User: What surface does my 82-residue minibinder cover on this tetratricopeptide repeat protein from Spirosoma?

Target: MKTKQHIGSLMAATLLTGSMAMAQTTDQYKTAMTGLITRMDTTQSVDGNLQTANAFSRVANAEKDKWLPYYYSALCTVTAAFSEPSIEKIDPLCQQATQLLDEADRISPNNSEVYCVKAMIVLAGIKVNMMQRGMQGIMKAQANLEKAVQLDAENPRAYYLMGQQSYNTPEKFGGSKKEALAFFEKAVELAEKQKDRANTIDVNWGRKPAERQAANCRKLLQLAAK

Starting binder: DLLKLIFDFLKSGFANQEEYAAAIRKLKKAAKDSGDPELEEIVEILEYLMDLINDFANHFNDDKDGDDDKQLDRQIARLREE

Predicted structure:
């Protein structure tokens, strides 16, 4: 019993280590990434996002010439930072996400998707000191999104995130639900051109929330017209 | 008392949207009752920043805890105030 348990545990640990090393093959890499992307899309908690980020980092460490595992690890890390209830933990998470994103940028320079996540990192950090970081953070996030569009004018994530900025900015500060709707509709249109990505590991988030927020914009515009 | 509410708000990470919604509603009422338009603007900016942060957190396929619907309710309430 004891010897059988130790052998089974060693075999399980060996298989786990071997599976991570074998993630270097194209089929095993894509299989691991597909499973993790599914977890990323369905994870609802800070801890769930951090566990998923750590799993992407393990793939990145095994596949050092691939930018996507670094990118997704950063995305999950910043997603956790947005929802982190302990203010003191947010800057360390944003620093971790930045370091991961710097690796993605090194492997794939001038990457529009990387600039989208850079904007998200800046915004997550605002919560740490809203009085000092607020408006400068908004401006820096907008600059990163403008760079993302400059690098790829067909990137649905960039337009979705611009829509979220317009949606949440009061009209007295230059926001517009009409402008937000146009951004969300552009994001949905561009995502339709990328619908074949649904069966790949390529970056494909943002369509469903853009559709939801477009519907919300239409409802708000209808109510305002009454 | 309004300064204490502002400080408490700035230090809170809020565990969920309901906690945030209660805190921001209380802060907005206190600012309005103060009669100070600069404090009302500060609170409006804080609400804007928090709403933005919360919406950016909800960027995947599933609407996390119905957060987009909760944000819509706040937007409707804001529209009624104007």
């Amino acid at each position: 019993m004891k010897t059988k348990q130790h052998i089974g545990s060693l075999m399980a640990a060996t298989l786990l280590t071997g599976s991570m090393a074998m993630a270097q093959t194209t089929d095993q890499y894509k299989t691991a990434m597909t499973g993790l992307i599914t977890r990323m899309d369905t994870t609802q908690s800070v801890d769930g996002n951090l566990q998923t980020a750590n799993a992407f980092s393990r793939v990145a460490n095994a596949e050092k010439d691939k930018w996507l595992p670094y990118y997704y690890s950063a995305l999950c890390t910043v997603t956790a930072a947005f929802s982190e209830p302990s203010i003191e933990k947010i800057d360390p998470l944003c620093q971790q996400a930045t370091q991961l994103l710097d690796e993605a940028d090194r492997i794939s320079p001038n990457n529009s998707e990387v600039y989208c996540v850079k904007a998200m990192i800046v915004l997550a950090g605002i919560k740490v000191n809203m009085m000092q970081r607020g408006m400068q953070g908004i401006m820096k996030a907008q600059a990163n999104l403008e760079k993302a569009v400059q690098l790829d004018a067909e990137n649905p994530r960039a337009y979705y995130l611009m829509g979220q900025q317009s949606y949440n900015t009061p009209e007295k500060f230059g926001g517009s639900k009409k402008e937000a709707l146009a951004f969300f509709e552009k994001a949905v249109e561009l995502a339709e051109k990328q619908k074949d990505r649904a069966n790949t590991i390529d970056v494909n988030w943002g369509r469903k929330p853009a559709e939801r927020q477009a519907a919300n914009c239409r409802k708000l515009l209808q109510l305002a017209a009454k | 008392d309004l300064l204490k509410l502002i400080f408490d708000f700035l230090k809170s990470g809020f565990a969920n949207q309901e906690e945030y919604a209660a805190a921001i509603r209380k802060l907005k009422k206190a600012a309005k009752d103060s009669g100070d338009p600069e404090l009302e603007e500060i609170v409006e900016i804080l609400e804007y920043l928090m709403d933005l942060i919360n919406d950016f957190a909800n960027h995947f396929n599933d609407d996390k805890d119905g957060d987009d619907d909760k944000q819509l309710d706040r937007q409707i309430a804001r529209l009624r105030e104007e």

Reply: It covers a broad, mostly helical face. Binder helices 1 and 3 meet around target Met130, and helix 3 continues past target Phe82 and Gln164. The following loop reaches target Trp205, while helix 4 rests near target Leu220. All structures and binding outcomes here are computed, not measured. Each candidate is built from and compared with the reference, the best design so far.

User: How does binding shift, if at all, with p.Pro37Glu, p.Glu41Asp, p.Tyr48Met and p.Phe56Asn in the binder?

Reply: Binder Pro37 has no steady contact, Glu41 grazes target Phe173, Tyr48 hydrogen-bonds to target Thr169, and Phe56 nestles among target Phe82, Met120, Leu123 and neighbours. Predicted binding shifts upward, making this the reference. Asp41 gains a salt bridge to target Lys172, Met48 lies against Thr169 and Pro170, and Asn56 keeps only Phe82. The bridge may help, but no edit is isolated.

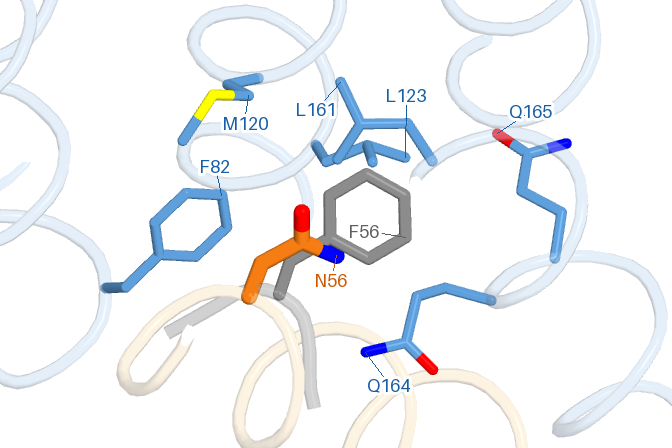
Binder edit p.Phe56Asn, old side chain gray and new orange, with target residues including Phe82, Met120 and Leu123 in blue. The close-ups each come from a single predicted structure, whose polar contacts are dashed; only those that persist from model to model count as bonds in the text.

User: Say we engineer in p.Leu10Ile, p.Leu52Tyr, p.Asn56Ser and p.Phe60Tyr. Gain, loss, or no real change?

Reply: Binder Leu10 touches target Met130 and Met131, Leu52 target Gln164, Gln165 and Asn168, and Asn56 target Phe82. Binder Phe60 sits among target Met40, Asp41, Leu75, Thr79 and Trp205. A predicted loss. Tyr60 hydrogen-bonds to Thr79 but leaves Leu75 and Trp205, so its hydroxyl may suit this pocket poorly. Tyr52 also changes partners, reaching target Leu123 and Ile138.

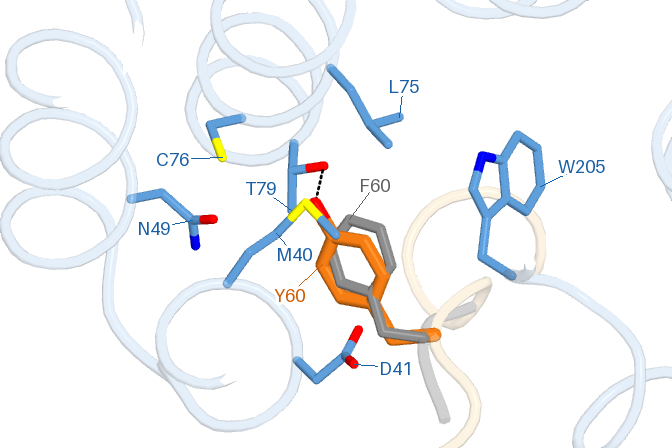
Edit p.Phe60Tyr with target Met40, Leu75, Thr79 and Trp205.

User: Are p.Ile42Leu, p.Ile53Val, p.Asn58Thr and p.Phe60Thr expected to enhance or reduce affinity?

Reply: Binder Ile42 touches target Met131, and Ile53 target Phe82, Ile126 and Lys127. Binder Asn58 skims target Tyr160, and Phe60 occupies its pocket. They are expected to reduce it. Val53 keeps only Phe82, and Thr60 retains just target Asp41 from the pocket. Smaller side chains probably sacrifice nonpolar packing.

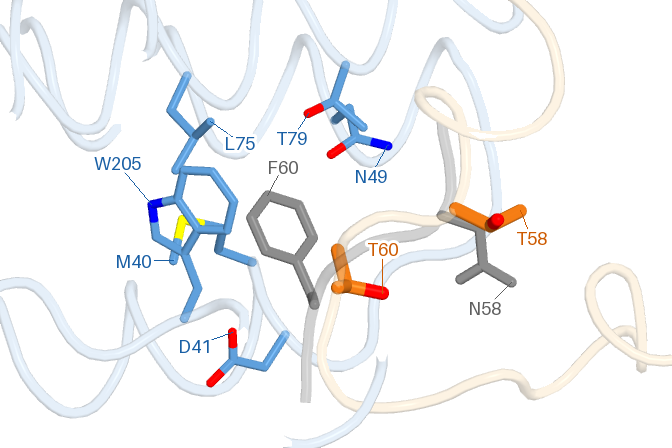
Edits p.Phe60Thr and p.Asn58Thr with target Met40, Asp41 and Trp205.

User: Does binding shift with p.Phe9Met and p.Gln75Met?

Reply: Binder Phe9 rests on target Met130, and Gln75 hydrogen-bonds to target Lys177. It shifts downward in the prediction. Met9 has no steady contact, while Met75 lies against target Tyr167, Lys177 and Leu220 without the hydrogen bond. Either loss could matter.

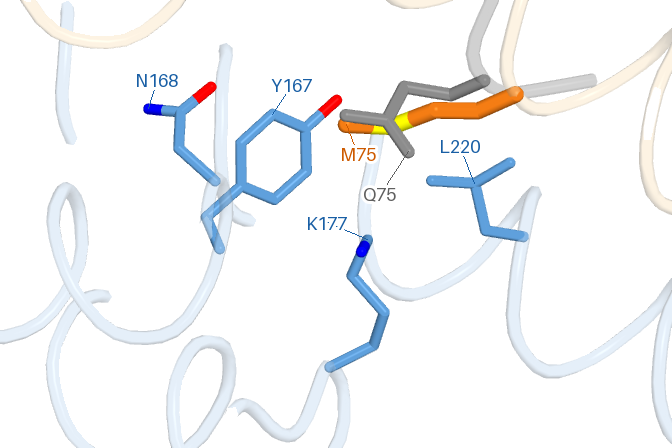
Edit p.Gln75Met with target Tyr167, Lys177 and Leu220.

User: Say we introduce p.Asp51Tyr, p.Asn58Met, p.Phe60Ser and p.Leu72Arg. Gain, loss, or neither?

Reply: Binder Asp51 and Asn58 only brush the target, Phe60 fills its pocket, and Leu72 meets target Asn216 and Leu220. A large predicted loss. Ser60 trades the pocket packing for a hydrogen bond to target Asp41's backbone, and Arg72 hardly reaches Asn216. Removing two hydrophobic anchors is a plausible cause.

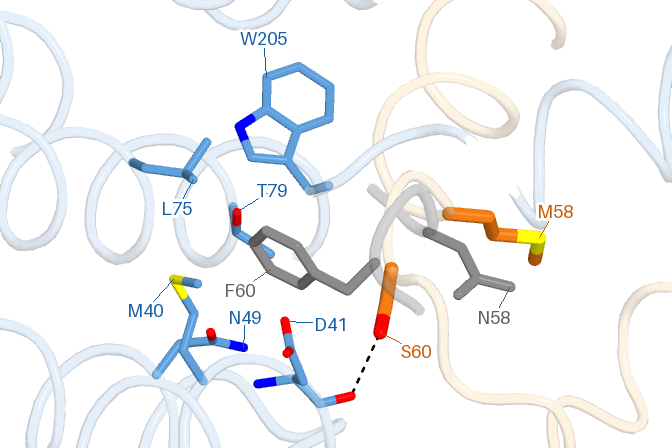
Edits p.Phe60Ser and p.Asn58Met with target Asp41, Leu75 and Trp205.

User: Should p.Ile42Gly, p.Glu44Phe, p.Leu72Phe and p.Arg78Lys enhance or reduce affinity?

Reply: Binder Ile42 touches target Met131, Glu44 forms a salt bridge with target Lys172, Leu72 meets target Leu220, and Arg78 has no steady partner. The expected effect is a reduction. Gly42 loses its contact and Phe44 the bridge, although Phe72 adds target Lys219. Those losses may be responsible, and glycine also tends to destabilize helices.

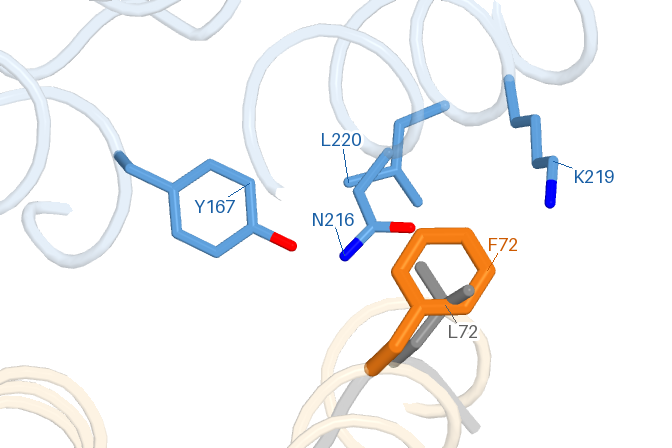
Edit p.Leu72Phe with target Asn216, Lys219 and Leu220.

User: How does binding shift, if at all, with p.Gln17Asn and p.Asp68Met?

Reply: Binder Gln17 has no lasting contact, and Asp68 forms a salt bridge with target Arg212. Predicted binding hardly shifts, so the reference stays. Asn17 remains free, and Met68 leans on target Pro209 and Arg212, perhaps offsetting the lost bridge.

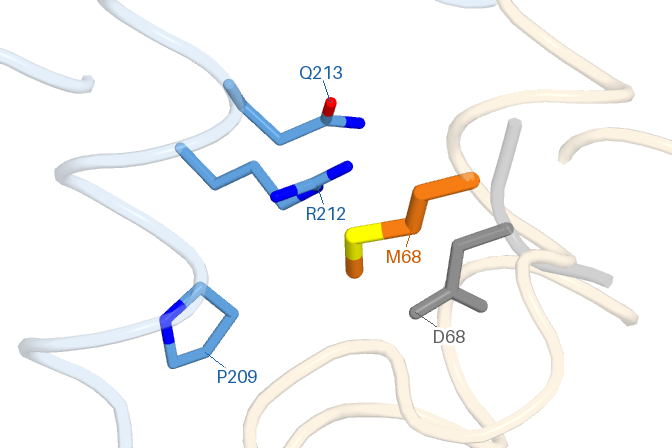
Edit p.Asp68Met with target Pro209, Arg212 and Gln213.

User: Suppose we make p.His59Leu and p.Leu79Ile. Gain, loss, or no real change?

Reply: Binder His59, in the loop, touches target Thr79, Met120, Tyr160 and Trp205. Binder Leu79, in helix 4, touches target Leu220 and Ala224. A predicted gain, and this candidate becomes the reference. Leu59 keeps Tyr160 and Trp205, while Ile79 adds target Leu223. Leucine may suit those aromatic rings better than polar histidine does, though either edit could be responsible.

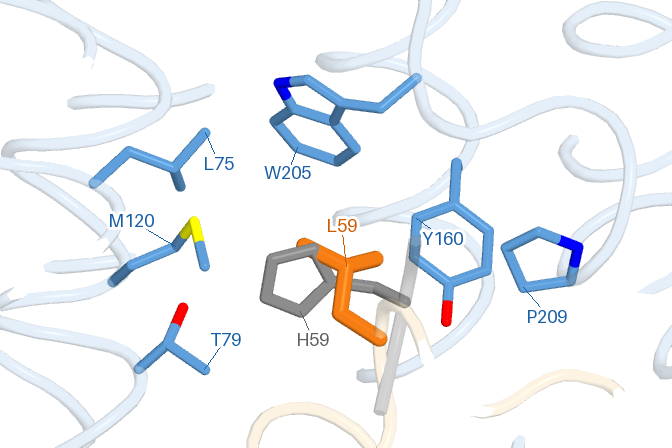
Edit p.His59Leu with target Thr79, Met120, Tyr160 and Trp205.

User: Are p.Lys11Val and p.Asn56Asp expected to be affinity-enhancing or affinity-reducing?

Reply: Binder Lys11 grazes target Ile87, and Asn56 touches target Phe82. They are expected to be strongly reducing. The binder cannot be placed reliably, so its new contacts are unknown. One possibility is that a negative charge is costly beside the nonpolar Phe82.

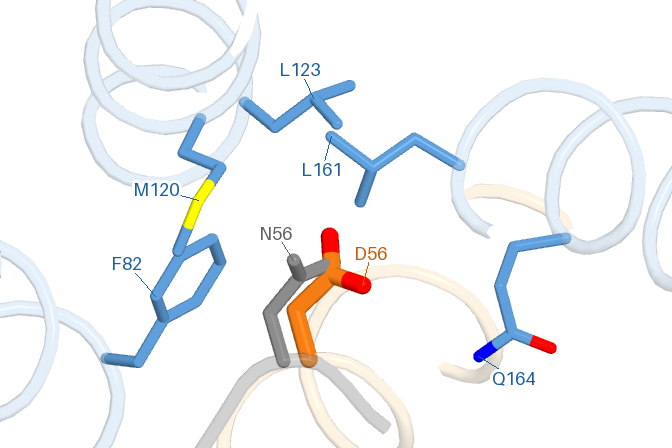
Edit p.Asn56Asp with target Phe82, Leu123 and Gln164.

User: Which way, if any, does binding shift with p.Met48Leu, p.Leu49Val, p.Asn61Leu and p.Leu72Lys?

Reply: Binder Met48 touches target Thr169 and Pro170, and Leu49 target Ile126, Met130, Gly134 and Ile138. Binder Asn61 hydrogen-bonds to target Gln44, and Leu72 meets target Leu220. Computed binding shifts far downward. Leu48 picks up Ile138, but Val49 loses it and Gly134, Leu61 loses the hydrogen bond, and Lys72 leaves Leu220. These losses probably add up.

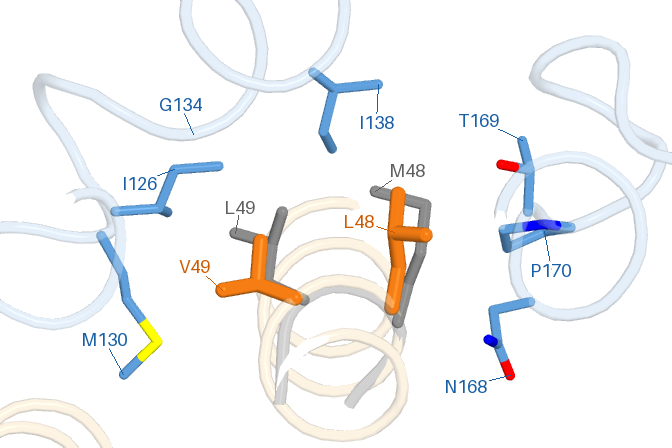
Edits p.Leu49Val and p.Met48Leu with target Ile126, Met130, Ile138 and Thr169.

User: Say we engineer in p.Leu46Gln and p.Arg80Met. Gain, loss, or neither?

Reply: Binder Leu46 lies against target Met130, and Arg80 skims target Leu223. A modelled loss. Gln46 moves to target Met131, Met80 has no steady partner, and binder Phe9 and Leu10 also lose Met130. A polar amide may unsettle this hydrophobic cluster.

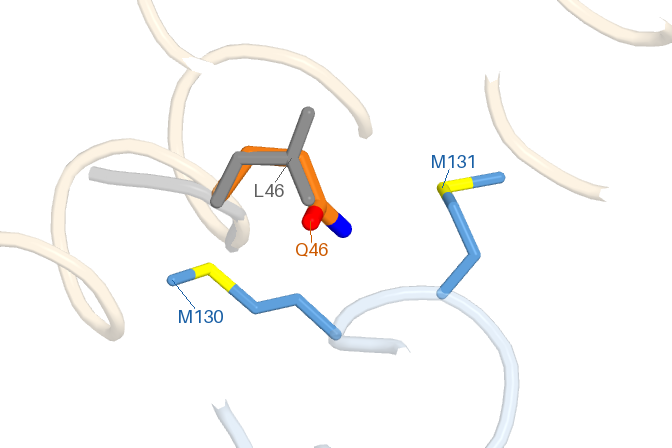
Edit p.Leu46Gln with target Met130 and Met131.

User: Would you expect p.Asp41Glu and p.Gln75Glu to enhance or reduce affinity?

Reply: Binder Asp41 pairs with target Lys172 and touches Phe173, while binder Gln75 hydrogen-bonds to target Lys177. They are expected to do neither, so the reference stays. Glu41 loses its salt bridge and Glu75 forms one with Lys177, so the effects may cancel.

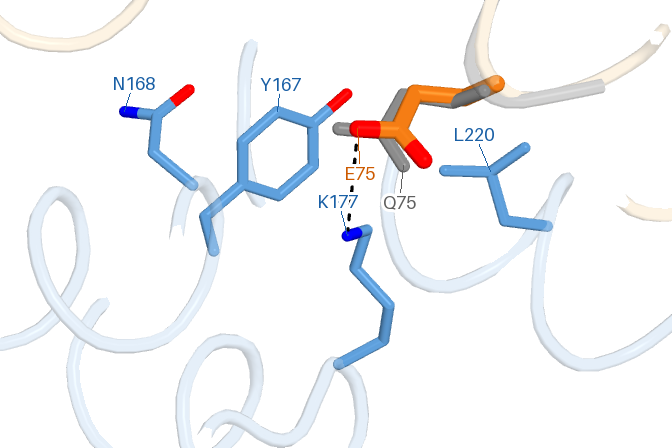
Edit p.Gln75Glu with target Lys177 and Leu220.

User: How does binding shift, if at all, with p.Phe9Leu and p.Ile53Leu?

Reply: Binder Phe9 touches target Met130, and Ile53 target Phe82 and Lys127. Predicted binding shifts sharply downward. Leu9 loses its contact. Leu53 keeps both partners, but binder Gly13 and Met50 let go of Lys127. Shape seems to matter here beyond hydrophobicity alone.

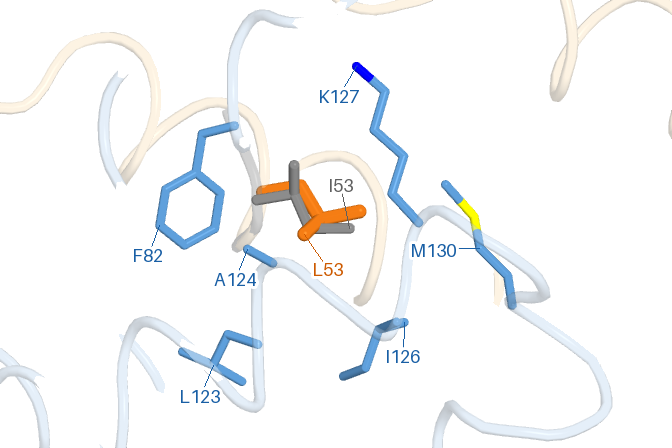
Edit p.Ile53Leu with target Phe82, Ile126 and Lys127.

User: Suppose we introduce p.Glu44Tyr and p.Asp55Ser. Gain, loss, or no real change?

Reply: Binder Glu44 pairs with target Lys172, and Asp55 hydrogen-bonds to target Gln164 and Asn168. A predicted loss. Tyr44 rests on target Pro170 and Phe173 without the salt bridge, and Ser55 hydrogen-bonds only to Asn168. The added packing apparently cannot replace those polar links.

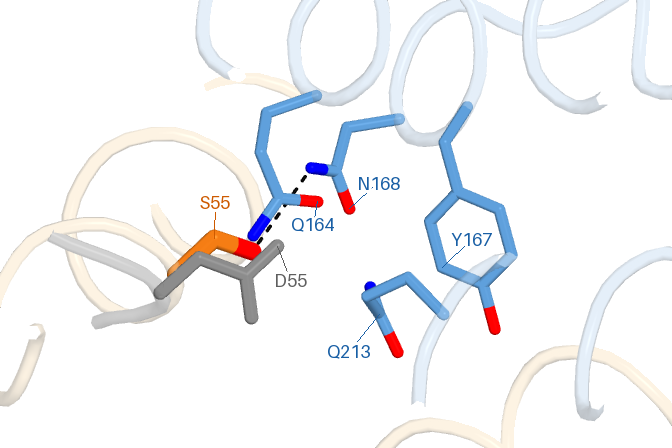
Edit p.Asp55Ser with target Gln164 and Asn168.

User: Are p.Glu44Ile and p.Leu52Lys expected to enhance or reduce affinity?

Reply: Binder Glu44 pairs with target Lys172, and Leu52 sits among target Leu123, Gln164, Gln165 and Asn168. They are expected to reduce it greatly. Ile44 loses the bridge. Lys52 leaves Leu123 and hydrogen-bonds to target Thr169 and the Gln165 backbone, which may not repay partly burying its charge.

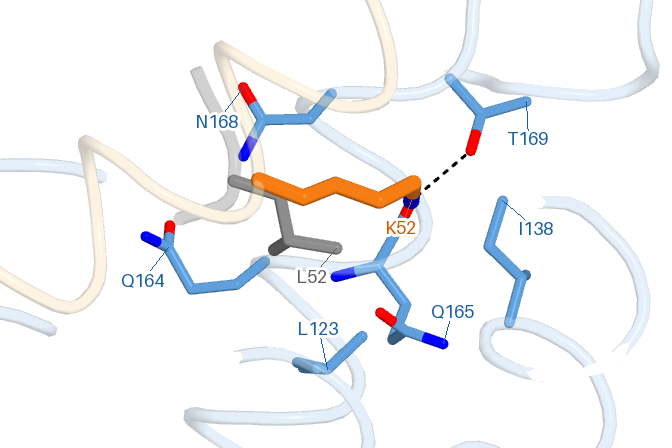
Edit p.Leu52Lys with target Leu123, Gln165 and Thr169.

User: Does binding shift with p.Ile42Met, p.Glu44Asp, p.Asn56Asp and p.Phe60Leu?

Reply: Binder Ile42, Glu44 and Asn56 meet target Met131, Lys172 and Phe82 respectively, and binder Phe60 fills its pocket. Modelled binding shifts far downward. Most of these contacts survive, and Asp56 even adds a hydrogen bond to target Gln164, so contacts explain little. Charge at 56 or the missing ring at 60 may be the cost.

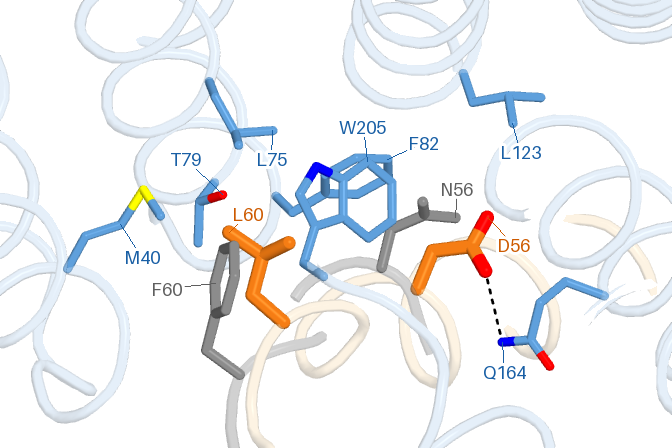
Edits p.Phe60Leu and p.Asn56Asp with target Met40, Phe82, Gln164 and Trp205.

User: Which design comes out best overall?

Reply: The candidate carrying p.Pro37Glu, p.Glu41Asp, p.Tyr48Met, p.Phe56Asn, p.His59Leu and p.Leu79Ile. It is predicted to bind far better than the start, with a confidently modelled interface.

Final binder: DLLKLIFDFLKSGFANQEEYAAAIRKLKKAAKDSGDEELEDIVEILEMLMDLINDNANLFNDDKDGDDDKQLDRQIARIREE

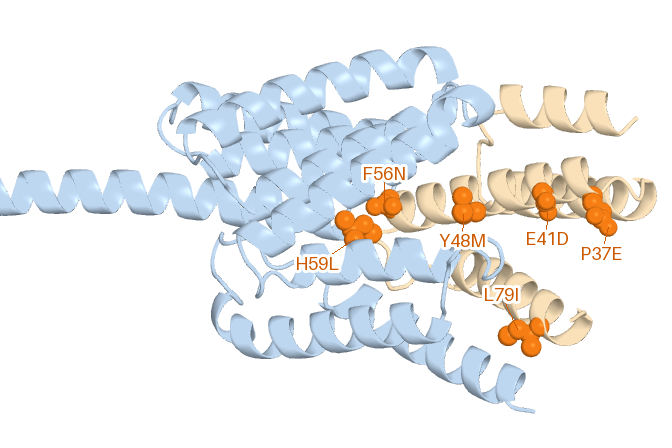
The whole final complex, target pale blue and binder pale orange, with side chains that differ from the start as orange spheres.

User: What does this target want from a binder?

Reply: Every candidate combines edits, so preferences at single positions are inferences. The predictions favor closely fitted hydrophobic side chains: binder Phe9, Leu46 and Leu49 around target Met130, and binder Ile53 against target Phe82. They also favor binder Leu59 and Phe60 beside target Trp205, and binder Leu72 and Ile79 along target Leu220.

Among polar contacts, they favor acidic residues at binder 41 and 44 facing target Lys172, Asp55 bonding to target Gln164 and Asn168, and glutamine or glutamate at binder 75 facing target Lys177. Neutral asparagine appears to suit binder 56.

On the binder, they disfavor aspartate at 56, positive charge at 52 or 72, a polar residue at 46, shorter side chains at 49 or 53, and giving up the phenylalanine at 9 or 60.